# Fitting a helical minibinder to a Paenibacillus effector binding domain

How can a small protein cover a surface where exposed aromatic rings lie among acids, bases and polar groups? Burying nonpolar surface is generally favorable, but each polar group that loses its water needs a new partner. This is the problem posed by a site on the integron-associated effector binding protein domain-containing protein from Paenibacillus.

Target sequence: MSVGDDDQINQLRGGIKVDYLSEVTIVSLGAMKVVSGVRASDNPEDEVISFVTEWAKRAGIRTDARQFGFDVPVSDEDQEKGLRGYEYWVVVEEGPSFLESGLEYKHVGDCKYAILRITEPMVDPFERIPLGWKKLAGWVNSRGYKTSCDQDRFWLEEKLEIDGSVYMDLYFPIE

Starting minibinder, 64 residues: QDLLEEFLKRLKNMGPKRARRMFPLLLQKIFELRDEAEEEDEEEEDFDELFDEAFEAYMEFVRR

The predicted pose of the binder on its target:
Amino acid sequence: MSVGDDDQINQLRGGIKVDYLSEVTIVSLGAMKVVSGVRASDNPEDEVISFVTEWAKRAGIRTDARQFGFDVPVSDEDQEKGLRGYEYWVVVEEGPSFLESGLEYKHVGDCKYAILRITEPMVDPFERIPLGWKKLAGWVNSRGYKTSCDQDRFWLEEKLEIDGSVYMDLYFPIE
Amino acid sequence: QDLLEEFLKRLKNMGPKRARRMFPLLLQKIFELRDEAEEEDEEEEDFDELFDEAFEAYMEFVRR
Repeated sequence: MSVGDDDQINQLRGGIKVDYLSEVTIVSLGAMKVVSGVRASDNPEDEVISFVTEWAKRAGIRTDARQFGFDVPVSDEDQEKGLRGYEYWVVVEEGPSFLESGLEYKHVGDCKYAILRITEPMVDPFERIPLGWKKLAGWVNSRGYKTSCDQDRFWLEEKLEIDGSVYMDLYFPIE
Repeated sequence: QDLLEEFLKRLKNMGPKRARRMFPLLLQKIFELRDEAEEEDEEEEDFDELFDEAFEAYMEFVRR
């Protein structure tokens, strides 16, 4: 190895070491029942998160229910207009008694993921979140995992709050 | 190569919020290329270098 120290090797192989990115681990998420919303707009994340979580409040869903978000494609025409798509899930224990127009109840199959936790992502989201994805992607590549070809497997984001600190877990689907 | 050049061209027409969201999509496309190269049993480009180049281009854009 011509690289002289561990920090260089880690950076080159996606082993970036900064205090706000965890090491990568592997988990399996079991099948989930979710209520899903989707938005295509110039600010879809805030719109869809509010839409789904306001429904969840009215439906009496636990405040600690797991929630995931991810980018979804839009048409080339919409992309040229500056629109982006985002989908948001709230995990539910059973089928909902009511849904508003624009929400969907669906089952998500089990999936294996490489994951990484970002501490306080919103302190510098334009650096912390993309660097998190870069570290995770480099790790997956260095291990030689094949990525999922399934259309239903997405690069998920899970925002968490623990003891007043905010975290974001990144989920990279693997086989 | 062509993918990274297209990403750089698109960066010039978007704000930092949009660029941040496009970055992981670029990584997804790079993985698709990697999987295609492996399936064809071709010598791979250094995909770690490509990830680095994509990230540096993105960071240069958002820091300006």

All structures and binding effects described here are model predictions, and experiments might show something different. Each mutant is compared with the parent, meaning the best design up to that point.

## P24A

What happens when alanine replaces P24 in the binder's second helix?

Result: Predicted affinity falls. The proline rests against target W133, whereas alanine loses that contact and only grazes target D71. Alanine usually suits a helix better, but here the fit of the proline ring against tryptophan probably matters more.

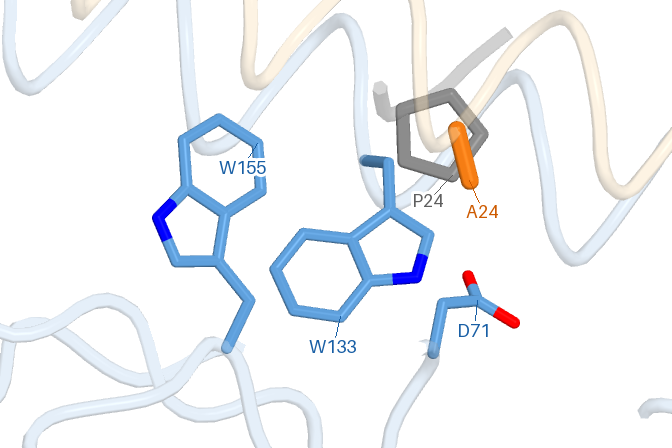
Binder substitution P24A, with the old side chain in gray, the new one in orange, and target D71, W133 and W155 in blue. These views use one predicted model apiece and draw its polar contacts as dashes; the text follows the consensus of the predictions, so the two can differ.

## R20H and F31I

How does the binder fare with both R20H and F31I in helix 2?

Result: Predicted binding is reduced. Histidine keeps the arginine's contacts with target F126 and P130 but loses P125. Binder F31 lies among target A137, V140, N141, T147, W155 and F172, of which isoleucine reaches only T147 and F172. An underfilled pocket is a plausible cause, although the mutant does not separate the substitutions.

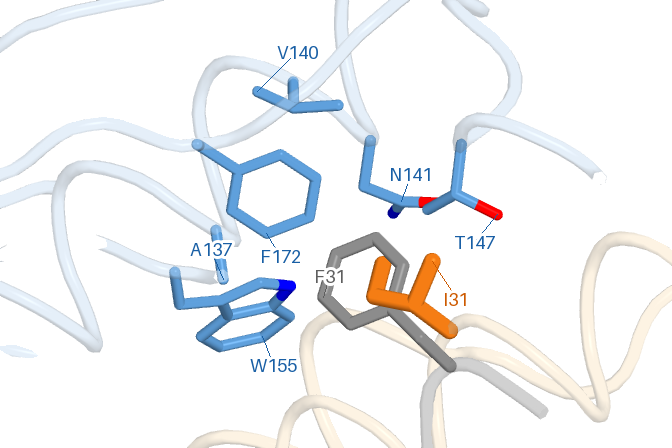
Binder F31I with target A137, V140, N141, T147, W155 and F172.

## R21T and F51I

What follows from pairing R21T in helix 2 with F51I in helix 3?

Result: The pair is predicted to boost binding, and this mutant becomes the parent. Binder R21 forms salt bridges with target E45 and E157 but sits close to the positive target R84. Threonine gives up the bridges and lies against target D71 and R84 without that repulsion. Binder I51 keeps the contact with target N141 and adds A137, while binder L25 now meets target P73. Either substitution, or both, could be responsible.

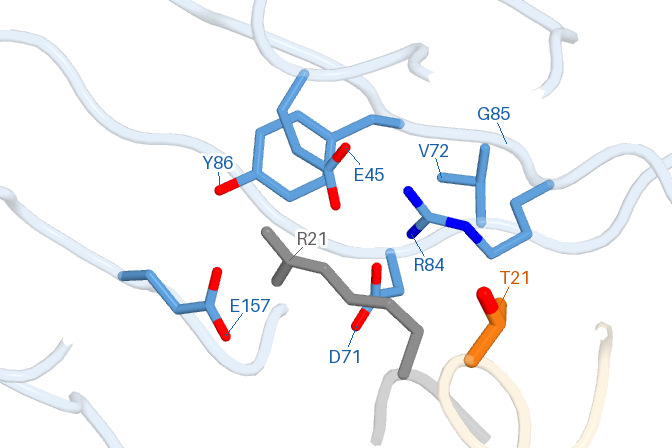
Binder R21T with nearby target residues, including E45, D71, R84 and E157.

## R34L

What does leucine do in place of R34 in the binder's second helix?

Result: The predicted effect is negative. Arginine donates hydrogen bonds to target N141 and the backbone of target Y145. The leucine side chain cannot do this and finds no lasting contact. The bond from binder D35 to target T147 also disappears, suggesting that R34 supports a small polar network.

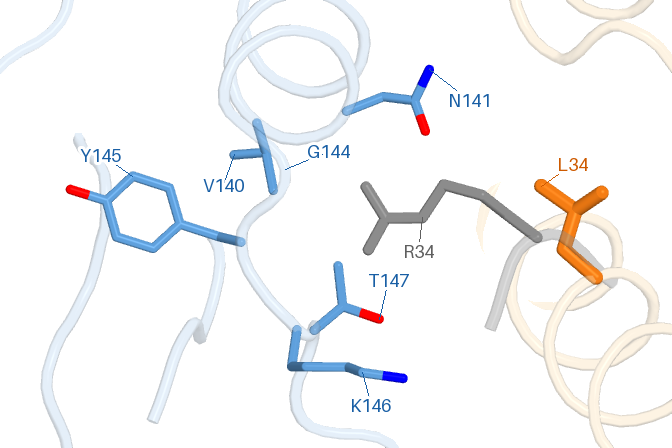
Binder R34L beside target N141, Y145, K146 and T147.

## M14L

Does M14L, in the loop before binder helix 2, make a difference?

Result: Predicted binding is essentially unchanged, so M14 stays. Both side chains merely brush target Q79, which probably leaves little to gain or lose. New salt bridges elsewhere, from binder R20 to target E157 and binder D48 to target R13, bring no evident advantage.

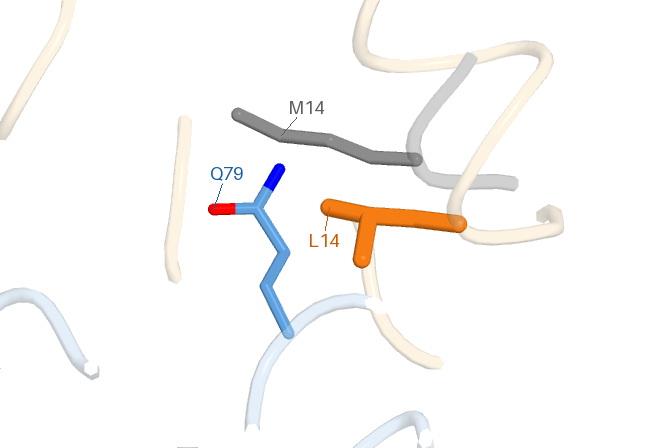
Binder M14L with target Q79.

## D52E

How does the binder respond when D52E lengthens an acidic side chain in helix 3?

Result: The substitution is predicted to be harmless, with no clear benefit, and is not kept. Either acid forms a salt bridge with target K134, whose flexible side chain can presumably accommodate the extra methylene.

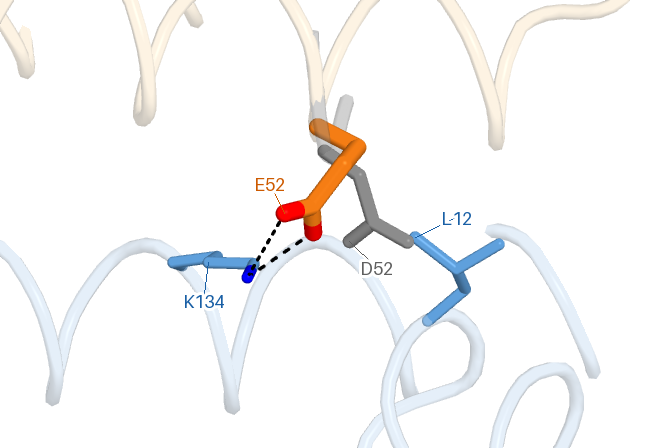
Binder D52E with target L12 and K134.

## F31E

What is the effect of glutamate in place of F31 in binder helix 2?

Result: It is predicted to diminish binding. Glutamate still touches target W155 and F172 and makes a hydrogen bond to N141, but loses A137 and T147. Binder D48 also loses its bond to target N141. The new bond probably cannot repay the cost of removing a ring and placing a charge in a largely nonpolar pocket.

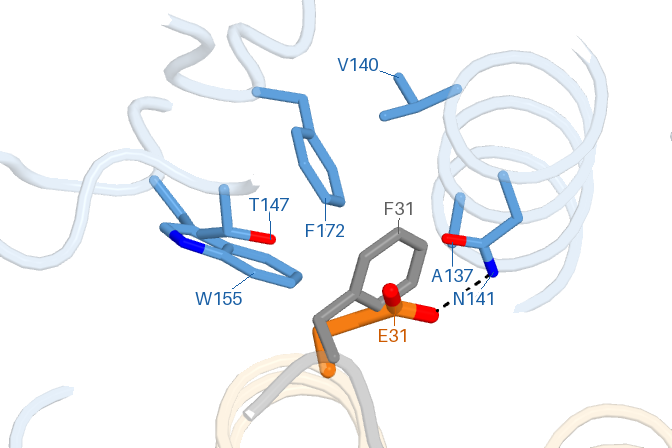
Binder F31E among target A137, V140, N141, T147, W155 and F172.

## D48L and F55M

What happens when binder helix 3 carries D48L and F55M together?

Result: Predicted affinity falls sharply. L48 trades the aspartate's hydrogen bond to target N141 for contact with target L12, R13, G138 and N141. M55 touches target P130, L131 and K134, just as phenylalanine does. The lost bond or the lost ring may matter, but the contacts do not readily explain so large a drop.

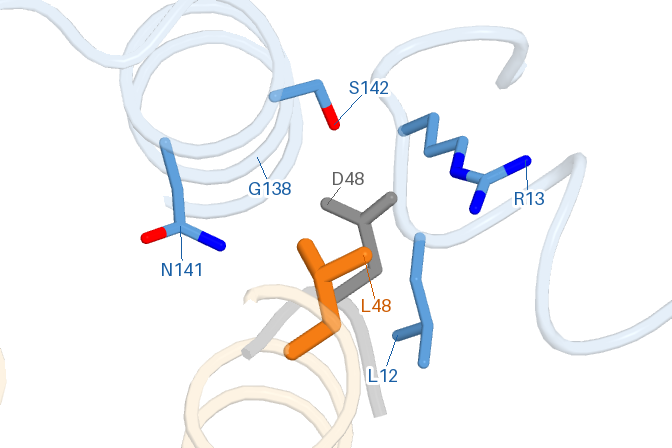
Binder D48L with target L12, R13, G138, N141 and S142.

## Q28K and F55Y

How does a mutant with Q28K in helix 2 and F55Y in helix 3 compare with the parent?

Result: Predicted binding is improved, and both substitutions are carried forward. Binder residue 28 still lies against target W155, and residue 55 against target P130, L131 and K134. Lysine can interact favorably with a tryptophan face, and tyrosine keeps a ring while adding a hydroxyl, but the unchanged contacts reveal neither the cause nor which substitution matters.

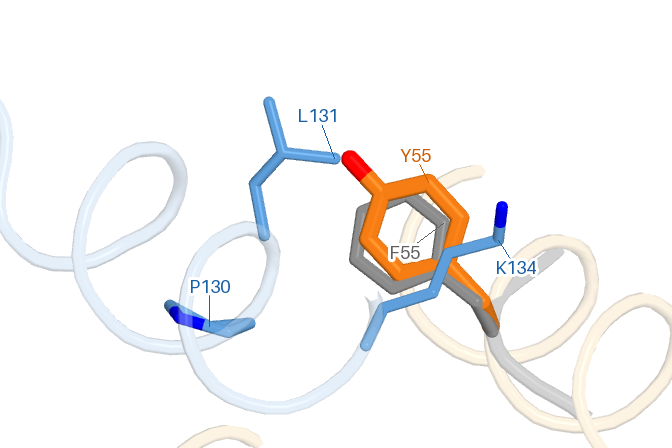
Binder F55Y beside target P130, L131 and K134.

## K17Y and I51S

What comes of combining K17Y, early in helix 2, with I51S in helix 3?

Result: The predicted effect is strongly negative. Y17 keeps the lysine's contact with target F126 but no longer touches target R84, removing a close approach of like charges as well. Binder I51 rests against target N141, whereas the small, polar serine only skims target K134. Binder L25 also leaves target P73. Lost packing may outweigh the relief of repulsion, though neither substitution can be blamed alone.

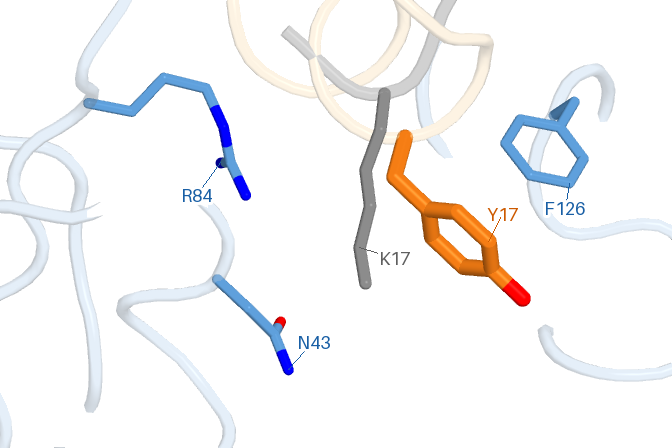
Binder K17Y with target N43, R84 and F126.

## R18M

What does methionine do in place of R18 in binder helix 2?

Result: Predicted affinity rises, making this mutant the parent. Methionine gives up a hydrogen bond to the backbone of target Q79 but stays against target Q79, G82 and R84. It likely preserves the packing of a long side chain while removing a positive charge near target R84.

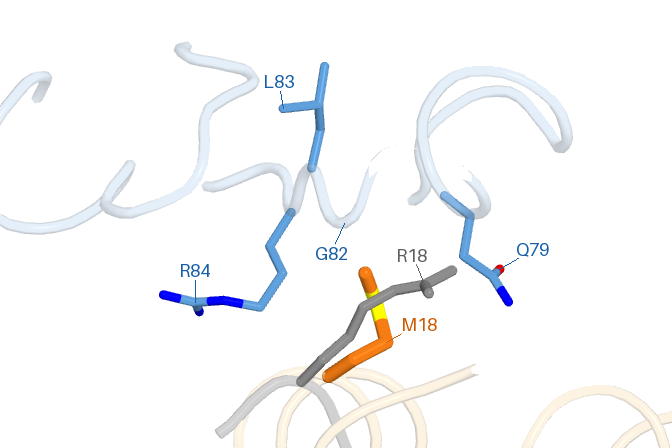
Binder R18M with target Q79, G82, L83 and R84.

## R34L in the M18 parent

How does R34L behave now that the binder carries M18, K28 and Y55?

Result: Predicted binding is greatly reduced. Leucine again forfeits the hydrogen bonds to target N141 and Y145 without settling against the target. The bonds from binder D35 to target T147 and binder D48 to target N141 go too. New contacts from binder F23 and F47 apparently cannot replace this network.

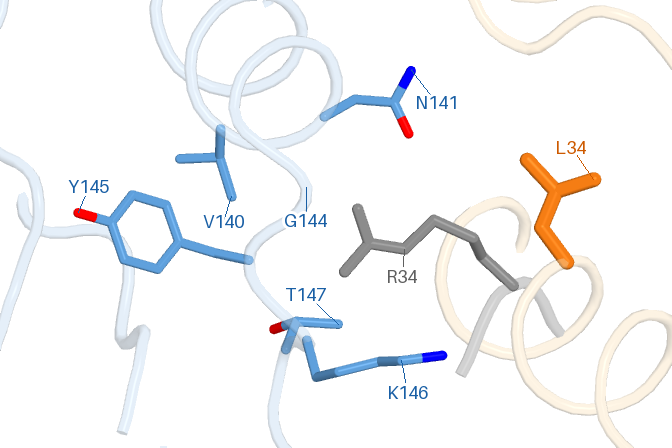
Binder R34L with target V140, N141, Y145 and T147.

## R34S and Y55D

What is the outcome of R34S in helix 2 together with Y55D in helix 3?

Result: The pair is predicted to be very harmful. The mutant cannot be placed reliably on the target, so its contacts are unknown. Serine is probably too short to reproduce the arginine's bonds to target N141 and Y145, and aspartate lacks the ring that covers target P130, L131 and K134. Their separate effects remain unresolved.

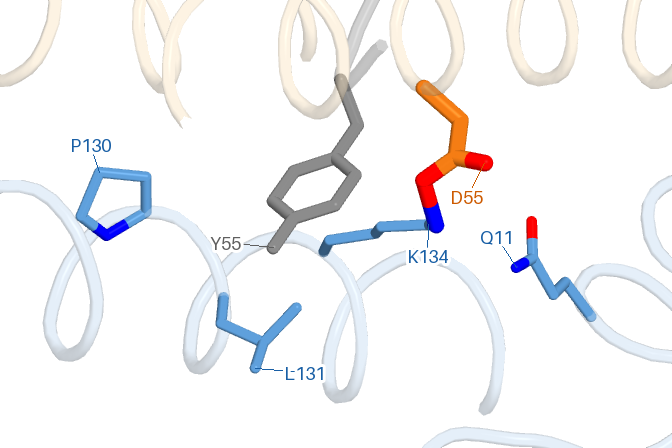
Binder Y55D with target Q11, P130, L131 and K134.

## E49Y

Does it matter if tyrosine replaces E49 in binder helix 3?

Result: The predicted effect is about neutral, and the parent is retained. Glutamate has only a glancing contact with target L12, and tyrosine has no consistent partner. An aromatic ring seems to offer little at the fringe of the interface.

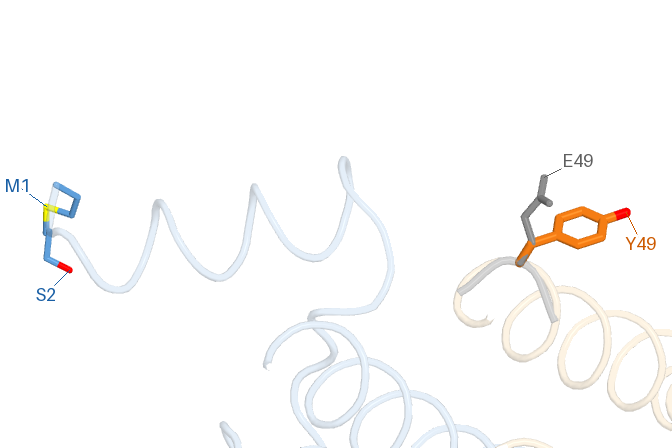
Binder E49Y with target M1 and S2.

## R10K

What happens when R10K exchanges one basic residue for another in binder helix 1?

Result: The substitution is predicted to be helpful and joins the parent. Lysine preserves the salt bridge with target D76, while the hydrogen bond to target Q79 now involves the backbone. A better local fit is possible, but this modest change in contacts does not establish the reason.

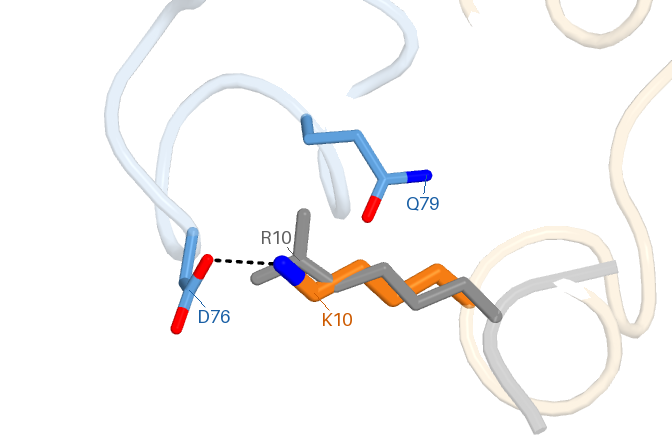
Binder R10K beside target D76 and Q79.

## Y58W

How does tryptophan compare with Y58 in the binder's third helix?

Result: Predicted affinity falls steeply. Tyrosine lies against target F126 and P130 and makes a hydrogen bond to the F126 backbone. Tryptophan retains only P130, and binder P16 and K17 also lose touch with target F126. The bulkier ring, lacking a hydroxyl, appears to disturb the fit across this patch.

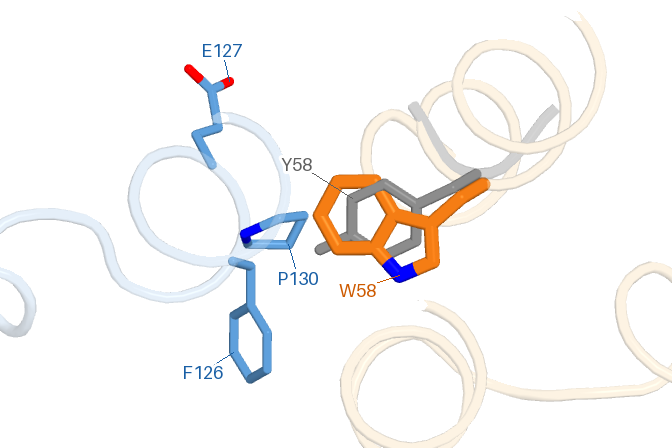
Binder Y58W with target F126, E127 and P130.

## T21D

What follows when aspartate replaces T21 in binder helix 2?

Result: This is predicted to diminish binding. Threonine touches target D71 and makes a hydrogen bond to target R84. Aspartate forms a salt bridge with R84 but approaches the target's acidic E45 and D71. Arginine at this position meets the opposite conflict, which suggests that a neutral residue suits these mixed charges.

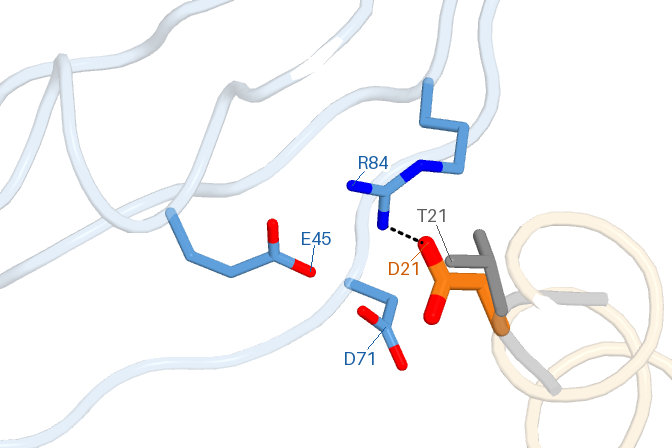
Binder T21D among target E45, D71 and R84.

## The final design

The best design is the R10K mutant, which also carries R18M, R21T, Q28K, F51I and F55Y. Its predicted binding is greatly improved over the start, and its interface is modelled with confidence.

Final sequence: QDLLEEFLKKLKNMGPKMARTMFPLLLKKIFELRDEAEEEDEEEEDFDELIDEAYEAYMEFVRR

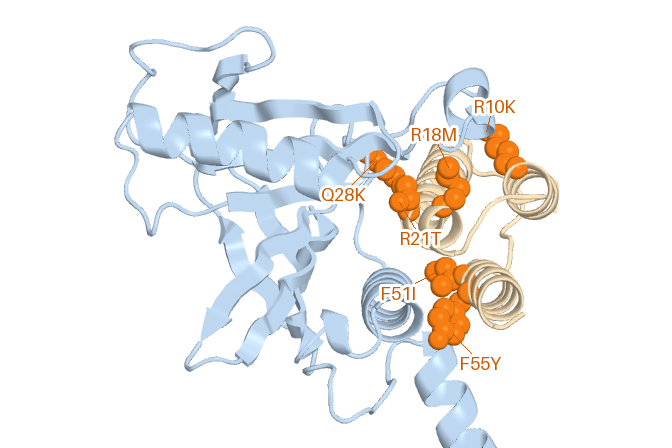
The final complex, with the target in pale blue, the binder in pale orange, and side chains that differ from the start as orange spheres.

## What this target wants from a binder

The predictions favor a nonpolar core presented by helices 2 and 3. Binder P24 and L27 cover target W133, and the F31 ring fills the pocket beside target W155 and F172. Tyrosines at binder positions 55 and 58 flank target P130, with Y58 also bonding to the backbone of target F126. Support for an aromatic residue at 55, isoleucine at 51 and lysine at 28 comes only from paired substitutions.

Around this core, they favor well-matched polar partners. Binder R34 bonds to target N141 and Y145, accompanied by binder D35 and D48. Either acid at binder position 52 serves target K134, and lysine at 10 pairs with target D76. Near target R84, uncharged side chains are preferred at binder positions 18 and 21, namely methionine and threonine.

The predictions argue against alanine at binder position 24, an acid at 21 or 31, removing the arginine at 34, or enlarging 58 to tryptophan. The substitutions tried at the peripheral positions 14 and 49 leave predicted binding about the same.